# Mutating a minibinder against a gammaproteobacterial HMA domain-containing protein

The starting design is a 73-residue minibinder that lays its five strands and their loops against an HMA domain-containing protein from Gammaproteobacteria. All structures and binding outcomes here are computed predictions, not measurements.

Target sequence: MPNTCTDVMIHIVEELDDASINAIERELSSVDGVVSACVNEKARHLILVDYDPANIHASDLLHKVEHRGLHAQLVGL

Starting binder: MRWRVYVVSEDHVTLARFEVSSIDEAYRRARRLARRYGEDVRIEDRLEEEYFVWFQAVAKNGTILSVYALALN

Computed backbone of the complex, before any changes:
């Protein structure tokens, strides 16, 4: 099998409470192709997502965050 | 303290990736890069936290560069 997993950071402009962050982590982690989605505890505006780029595009992850009414950007591509 | 810096275009392209030893250096390098799009670079939407700094460098022609600095402790 190809060893093709990669990562990206999703920057979220808005200040979010713990419940909202947890909900986003759970939603992203549930996406087929995502290995993990975890907030950076020292920089809570950033979520690190490890994913299989053959299965899902980083833009799909970005759109899920944006669909929540949040302003976001992909960092690290 | 060392910082990993990403400069990102509005369409999510990483235009620069570098390390600096102070946030002042991150601002200086970001302004230098944005100046390529026009003089009178403005800094907007600044957020500075202990381990994370984010700001936008906006060039005169309206180009926005998003700058992310992450502490490498």
């Amino acid at each position: 099998m190809p060893n093709t997993c990669t990562d990206v950071m999703i920057h979220i402009v808005e200040e979010l409470d713990d419940a909202s962050i947890n909900a986003i982590e759970r939603e992203l982690s549930s996406v087929d192709g995502v290995v993990s989605a975890c907030v950076n505890e020292k920089a809570r505006h950033l979520i690190l997502v490890d994913y299989d780029p053959a299965n899902i595009h980083a833009s799909d992850l970005l759109h899920k965050v944006e669909h929540r009414g949040l302003h976001a950007q992909l960092v690290g591509l | 303290m060392r910082w990993r810096v990403y400069v990102v275009s509005e369409d999510h392209v990483t235009l620069a990736r570098f390390e600096v030893s102070s946030i002042d250096e991150a601002y200086r390098r970001a302004r230098r890069l944005a100046r390529r799009y026009g003089e009178d670079v403005r800094i907007e939407d600044r957020l500075e936290e202990e381990y994370f700094v984010w700001f936008q460098a906006v060039a005169k022609n309206g180009t926005i560069l998003s700058v992310y600095a992450l502490a490498l402790n």

On one side, binder Tyr6, Val8, Ser9, His12, Thr14 and Arg17 meet the target's C-terminal stretch, Gln73 to Leu77, often through hydrogen bonds to its backbone. Binder Tyr68 bridges target His11 and Gln73, while Trp54 rests on target His11 and Val13. Binder Phe52 and Leu70 both cover target Leu46. Each mutant is built from and compared with the best design so far, called the parent.

## The sheet face and its aromatic residues

Tyr6Phe + Tyr68Arg is predicted to be strongly deleterious. In the parent, Tyr6 lies against target Met9, Val75 and Gly76, and Tyr68 hydrogen-bonds to target His11 and Gln73. The mutant lacks both hydroxyls and brings a charge to a partly nonpolar surface. Either change could matter, but the mutant has no reliable pose to inspect.

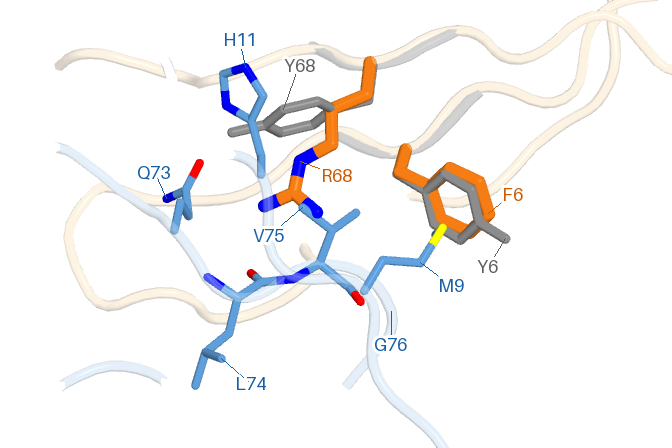
Tyr6Phe and Tyr68Arg are overlaid on the parent's pose near target Met9, His11 and Gln73, with old side chains gray, new ones orange and target residues blue. Each close-up shows one of several predicted models, with close polar atoms joined by dashes; the description keeps to bonds found in a majority of the models.

Phe52Lys + Tyr68Phe is predicted to destabilize the complex greatly, and its placement is uncertain. Lysine replaces a ring that sits against target Ala43, His45 and Leu46, while phenylalanine cannot make Tyr68's hydrogen bonds. Lost nonpolar packing is a plausible cause, although the two effects cannot be separated.

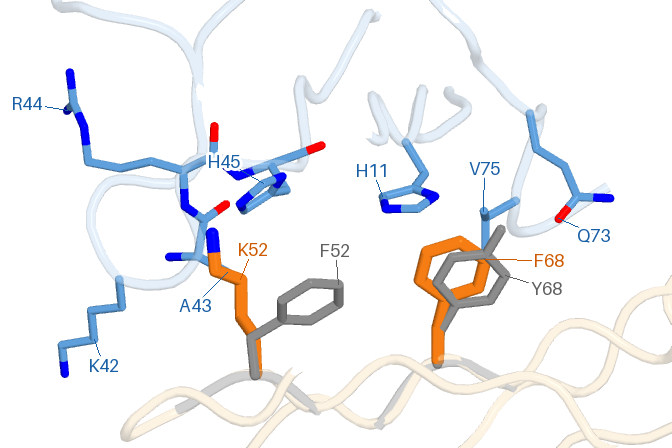
Phe52Lys and Tyr68Phe are overlaid on the parent's pose beside target His11, Ala43, His45 and Gln73.

A strongly deleterious effect is predicted for His12Ile + Trp54Ile + Ser66Asp + Tyr68Asn, which does not dock convincingly. Isoleucine cannot reproduce His12's hydrogen bond to the target Leu74 backbone. Both rings on target His11 also disappear, and Ser66, a partner of target Gln73, turns acidic, so several losses may add up.

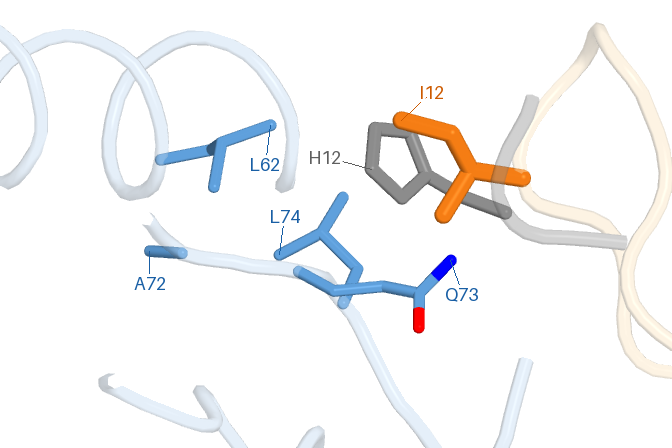
His12Ile is overlaid on the parent's pose near target Leu62, Gln73 and Leu74.

## The binder's loops and the target's C-terminal stretch

Thr14Ser is predicted to be neutral and is not kept. Threonine hydrogen-bonds to the backbone of target Leu77, whereas serine only grazes that residue. Binder Arg17 gains a bond to the same backbone, which may compensate.

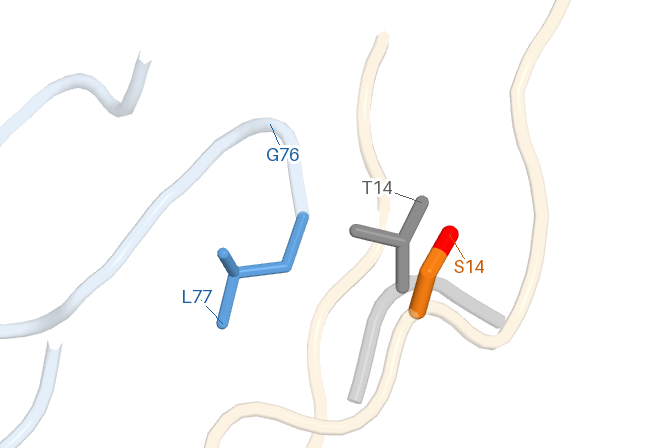
Thr14Ser is shown beside target Gly76 and Leu77.

Val13Thr + Glu39Gly is predicted to be beneficial and becomes the parent. Neither binder loop position touches the target steadily, before or after, so contacts do not explain the gain. An effect on loop conformation is possible.

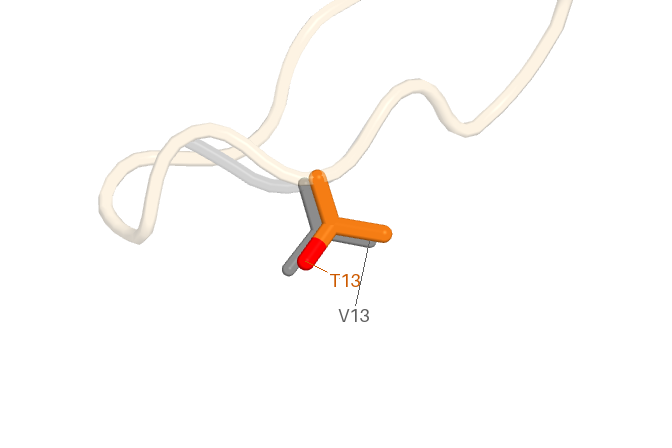
Binder Val13Thr is shown, with no target residue close enough to draw.

For Val8Leu + Arg17Tyr + Tyr51Phe + Trp54Met, the prediction is a large destabilization. In the parent, Val8 meets target Gln73, Arg17 bonds to the target Gly76 backbone, Tyr51 leans on target Lys42, and Trp54 covers target His11 and Val13. With changes so widespread and no trustworthy pose, no single mutation can be blamed.

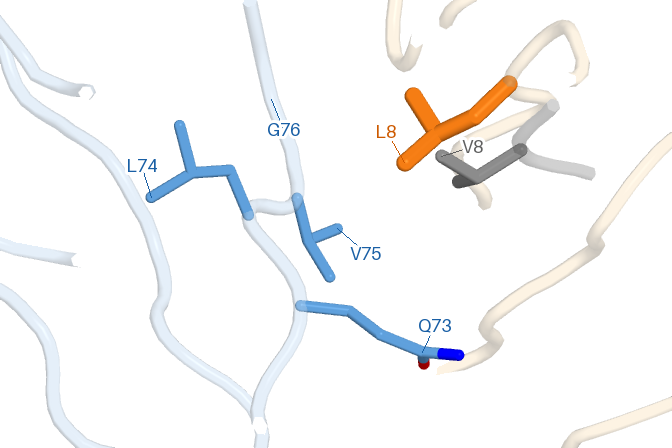
Val8Leu is shown with target Gln73 through Gly76.

On its own, His12Asn is predicted to be neutral, and the parent stays. The smaller amide preserves this loop's hydrogen bond to the target Leu74 backbone but no longer reaches target Leu62. Binder Tyr68 also stops packing against target Gln73. New contacts, from Val8 to target Val75 and from Thr14 to target Gly76, may balance these losses.

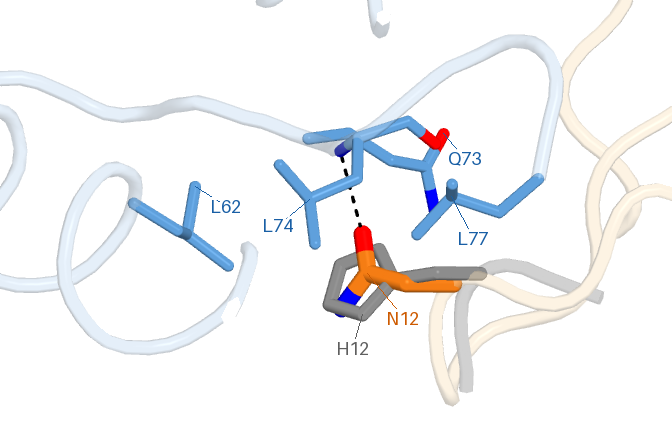
His12Asn is shown among target Leu62, Gln73, Leu74 and Leu77.

Ser9Ala leaves predicted stability about unchanged and is not retained. This first-strand residue bonds to target Gln73 through its own backbone, which alanine does too, so the hydroxyl appears dispensable.

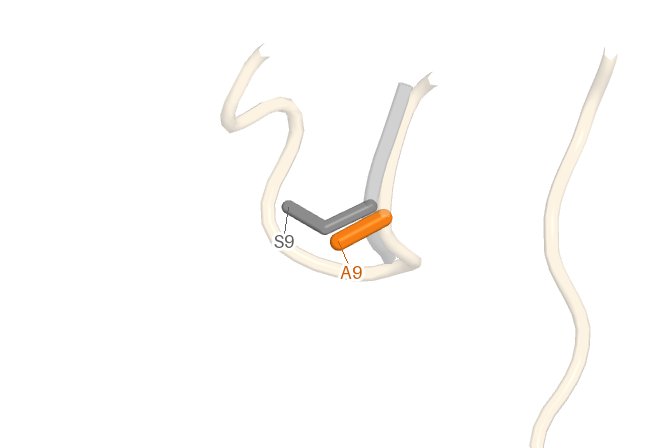
Ser9Ala is shown without target residues, none being close enough to draw.

## Across the sheet and its rim

His12Asn + Gln56Arg + Ala69Val + Leu70Ile is predicted to stabilize the complex, and all four mutations carry forward. Asn12 keeps the bond to target Leu74, with the same gains at binder Val8 and Thr14 as before. Arg56 just brushes target Val13, Val69 makes no lasting contact, and Ile70 covers target Met9 and Leu46 as leucine does. Since His12Asn alone is neutral, the other changes probably contribute. Valine and isoleucine are beta-branched and favor strands, so they may steady the fifth strand.

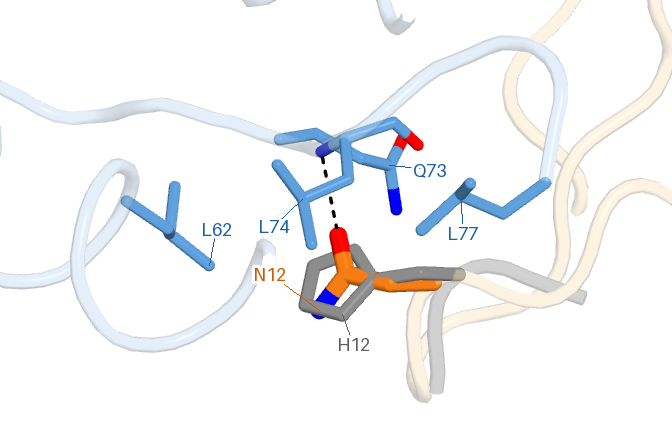
His12Asn is shown near target Leu62, Gln73, Leu74 and Leu77.

Tyr6Arg + Glu10Ile + Thr14Trp + Trp54Phe is predicted to be severely deleterious, with no dependable pose. Arginine puts a charge where Tyr6 covers target Met9 and Val75, and tryptophan may crowd Thr14's place beside target Gly76 and Leu77. The ring over target His11 also shrinks. Glu10 has only a glancing contact with target Gln73 to lose.

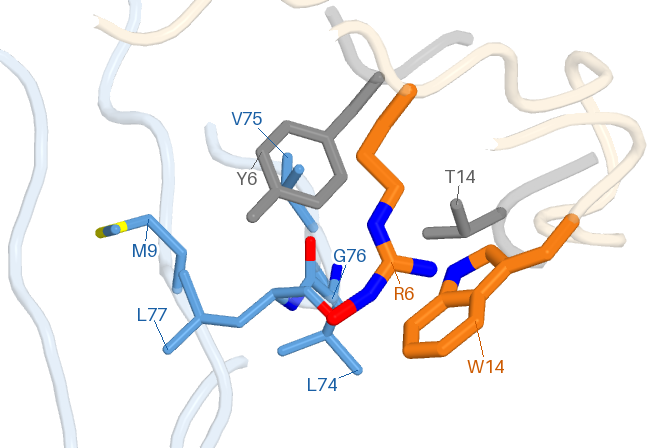
Thr14Trp and Tyr6Arg are shown with target Met9 and Leu74 through Leu77.

Asn12Ser + Glu49Arg is predicted to destabilize the complex and is dropped. The local chemistry looks favorable: Ser12 keeps the bond to target Leu74, and Arg49 replaces a like-charge pairing with a salt bridge to target Glu15. Binder Tyr68 even regains its packing on target Gln73. However, Val8 loses target Val75 and Thr14 loses target Gly76, which may outweigh those gains.

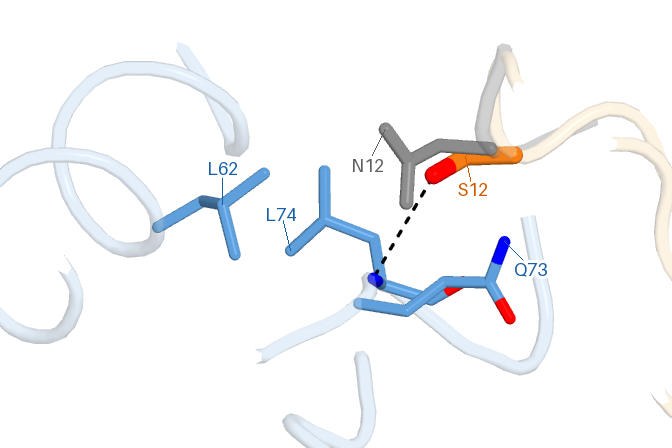
Asn12Ser is shown beside target Leu62, Gln73 and Leu74.

The prediction for Asn61Ser is neutral, so the parent stands. Neither side chain at this loop position engages the target steadily.

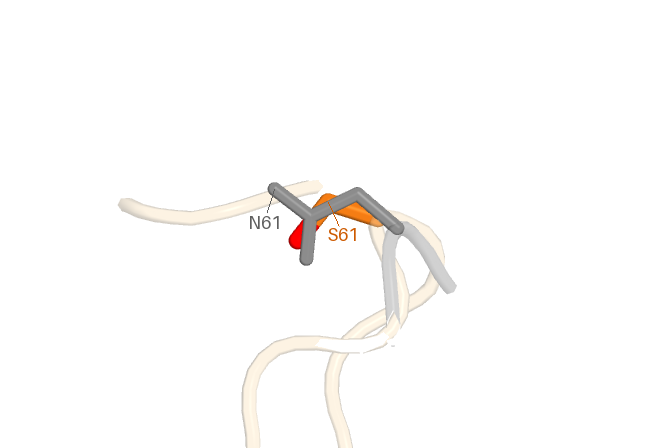
Asn61Ser is shown, with no target residue within drawing range.

## The strands facing target His11 and Leu46

Thr13Val + Ser66Glu + Tyr68Ile + Ile70Val is predicted to be neutral and is not adopted. Ile68 still touches target His11 but lacks tyrosine's hydrogen bonds, and Glu66 rests against target Gln73 without bonding to it. Val70 keeps target Leu46 but loses target Met9, while binder residue 13 gives up a faint contact with target Leu77. Binder Val8 and Ser9 release target Gln73 as Tyr6 and Arg17 gain packing on target Leu77, perhaps in compensation. Tyr68 is therefore replaceable, at least in this combination.

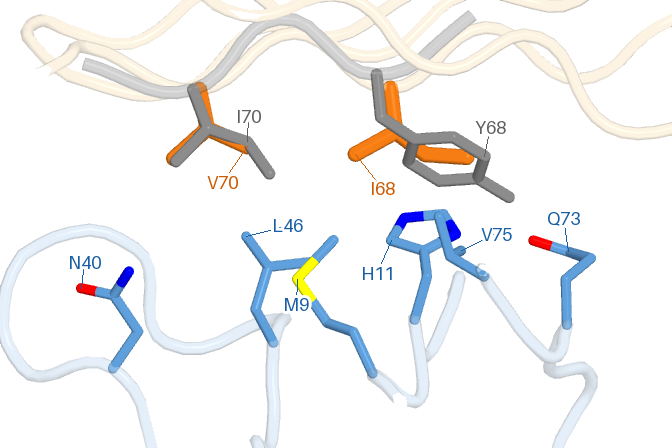
Tyr68Ile and Ile70Val are shown against target Met9, His11, Leu46 and Gln73.

Phe52Val + Ser66His is predicted to destabilize the complex sharply, leaving its geometry unresolved. Valine is probably too short to replace a ring spanning target His11, Ala43, His45 and Leu46. Histidine may also fit poorly where Ser66 bonds to target Gln73.

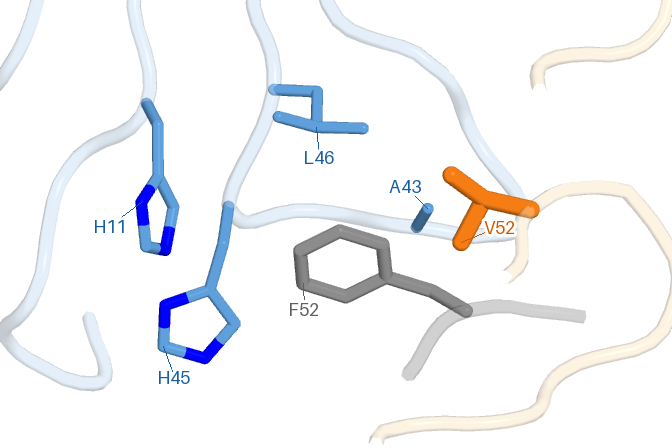
Phe52Val is shown with target His11, Ala43, His45 and Leu46.

Together, Leu47Phe + Phe52Ile + Tyr68Asn + Ile70Leu are predicted to be highly deleterious. The mutant removes the rings at binder positions 52 and 68, enlarges the residue against target His45, and reshapes the one on target Met9 and Leu46. It has no credible pose. Leucine at 70 already serves in earlier parents, so the other changes are likelier causes.

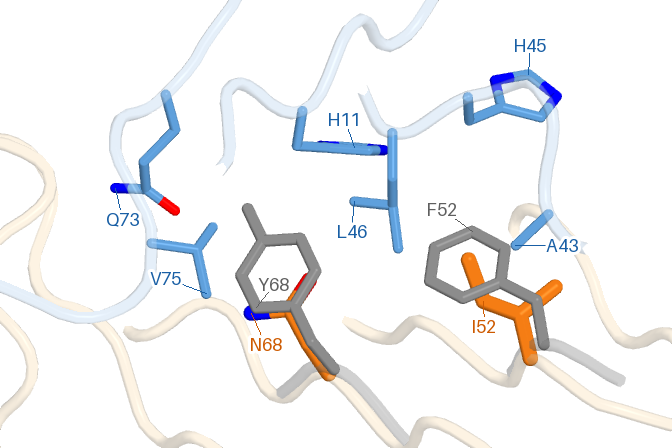
Phe52Ile and Tyr68Asn are overlaid on the parent's pose near target His11, His45, Leu46 and Gln73.

Glu48Arg is predicted to be beneficial and gives the new parent. Neither side chain at this third-strand position has a persistent target contact. Elsewhere, Phe52 loses target His45 and Ser66 loses its bond to target Gln73, so contacts do not account for the benefit. The charge reversal may suit the target's net negative charge.

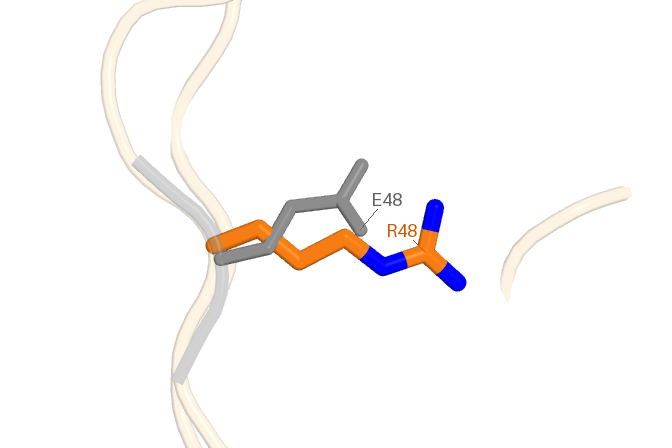
Glu48Arg is shown, with no target residue near enough to include.

Tyr51Arg + Ser66Leu is predicted to be strongly deleterious. Arg51 stays against target Lys42 and adds a bond between their backbones, and binder Glu49 gains contacts with target Ala43 and Arg44. Leu66, like serine in the parent, only skims target Gln73. Meanwhile Val8 loses target Gln73 and Val75, and Ser9 loses its backbone bond to target Gln73. The binder may be shifting toward the target loop at the expense of its own first strand.

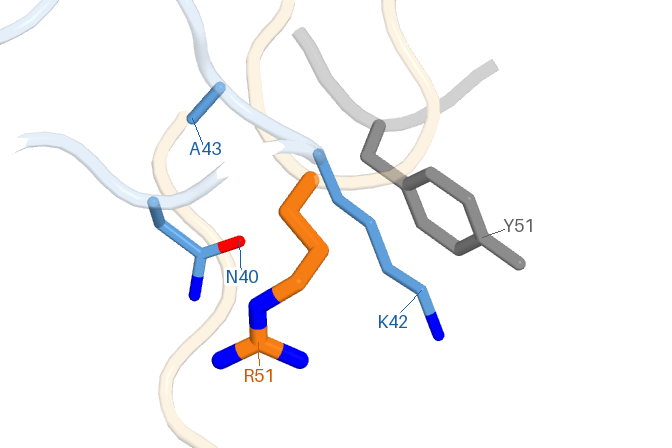
Tyr51Arg is shown beside target Asn40, Lys42 and Ala43.

## The whole interface

The best design carries His12Asn + Val13Thr + Glu39Gly + Glu48Arg + Gln56Arg + Ala69Val + Leu70Ile. Its interface is modelled with confidence, and its complex is predicted to be far more stable than the starting one.

Final binder: MRWRVYVVSEDNTTLARFEVSSIDEAYRRARRLARRYGGDVRIEDRLREEYFVWFRAVAKNGTILSVYVIALN

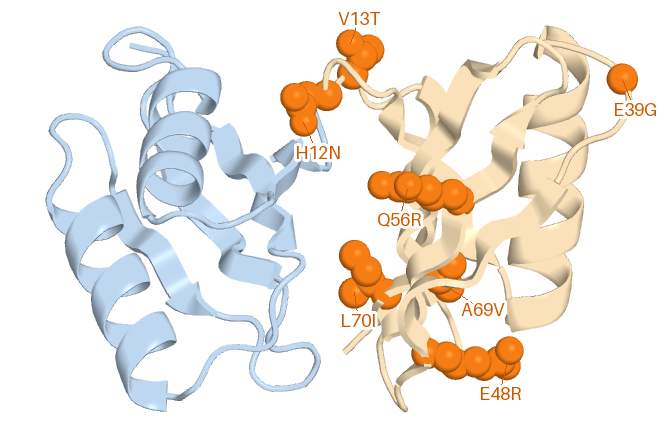
The final complex is shown with the target pale blue, the binder pale orange and side chains that differ from the start as orange spheres.

The predictions favor a binder that keeps large aromatic residues on its sheet: Tyr6 over target Met9 and Val75, Phe52 over target Ala43 and Leu46, and Trp54 over target His11 and Val13. Every mutant altering one of these fares much worse, though none alters it alone. Binder position 70 suits an aliphatic side chain, and position 68 takes tyrosine or, in one combination, isoleucine.

Along the target's C-terminal stretch, the predictions favor packing from binder Val8, a backbone bond from position 9, and hydrogen-bonding side chains at 12, 14 and 17. The predicted gains leave this contact pattern largely intact and mostly involve positions with little or no target contact, such as Arg48. Changes to avoid include shrinking or charging the rings at 6, 52 and 54, and gaining a salt bridge or hydrogen bond at the rim while loosening the hold on target Gln73 to Leu77.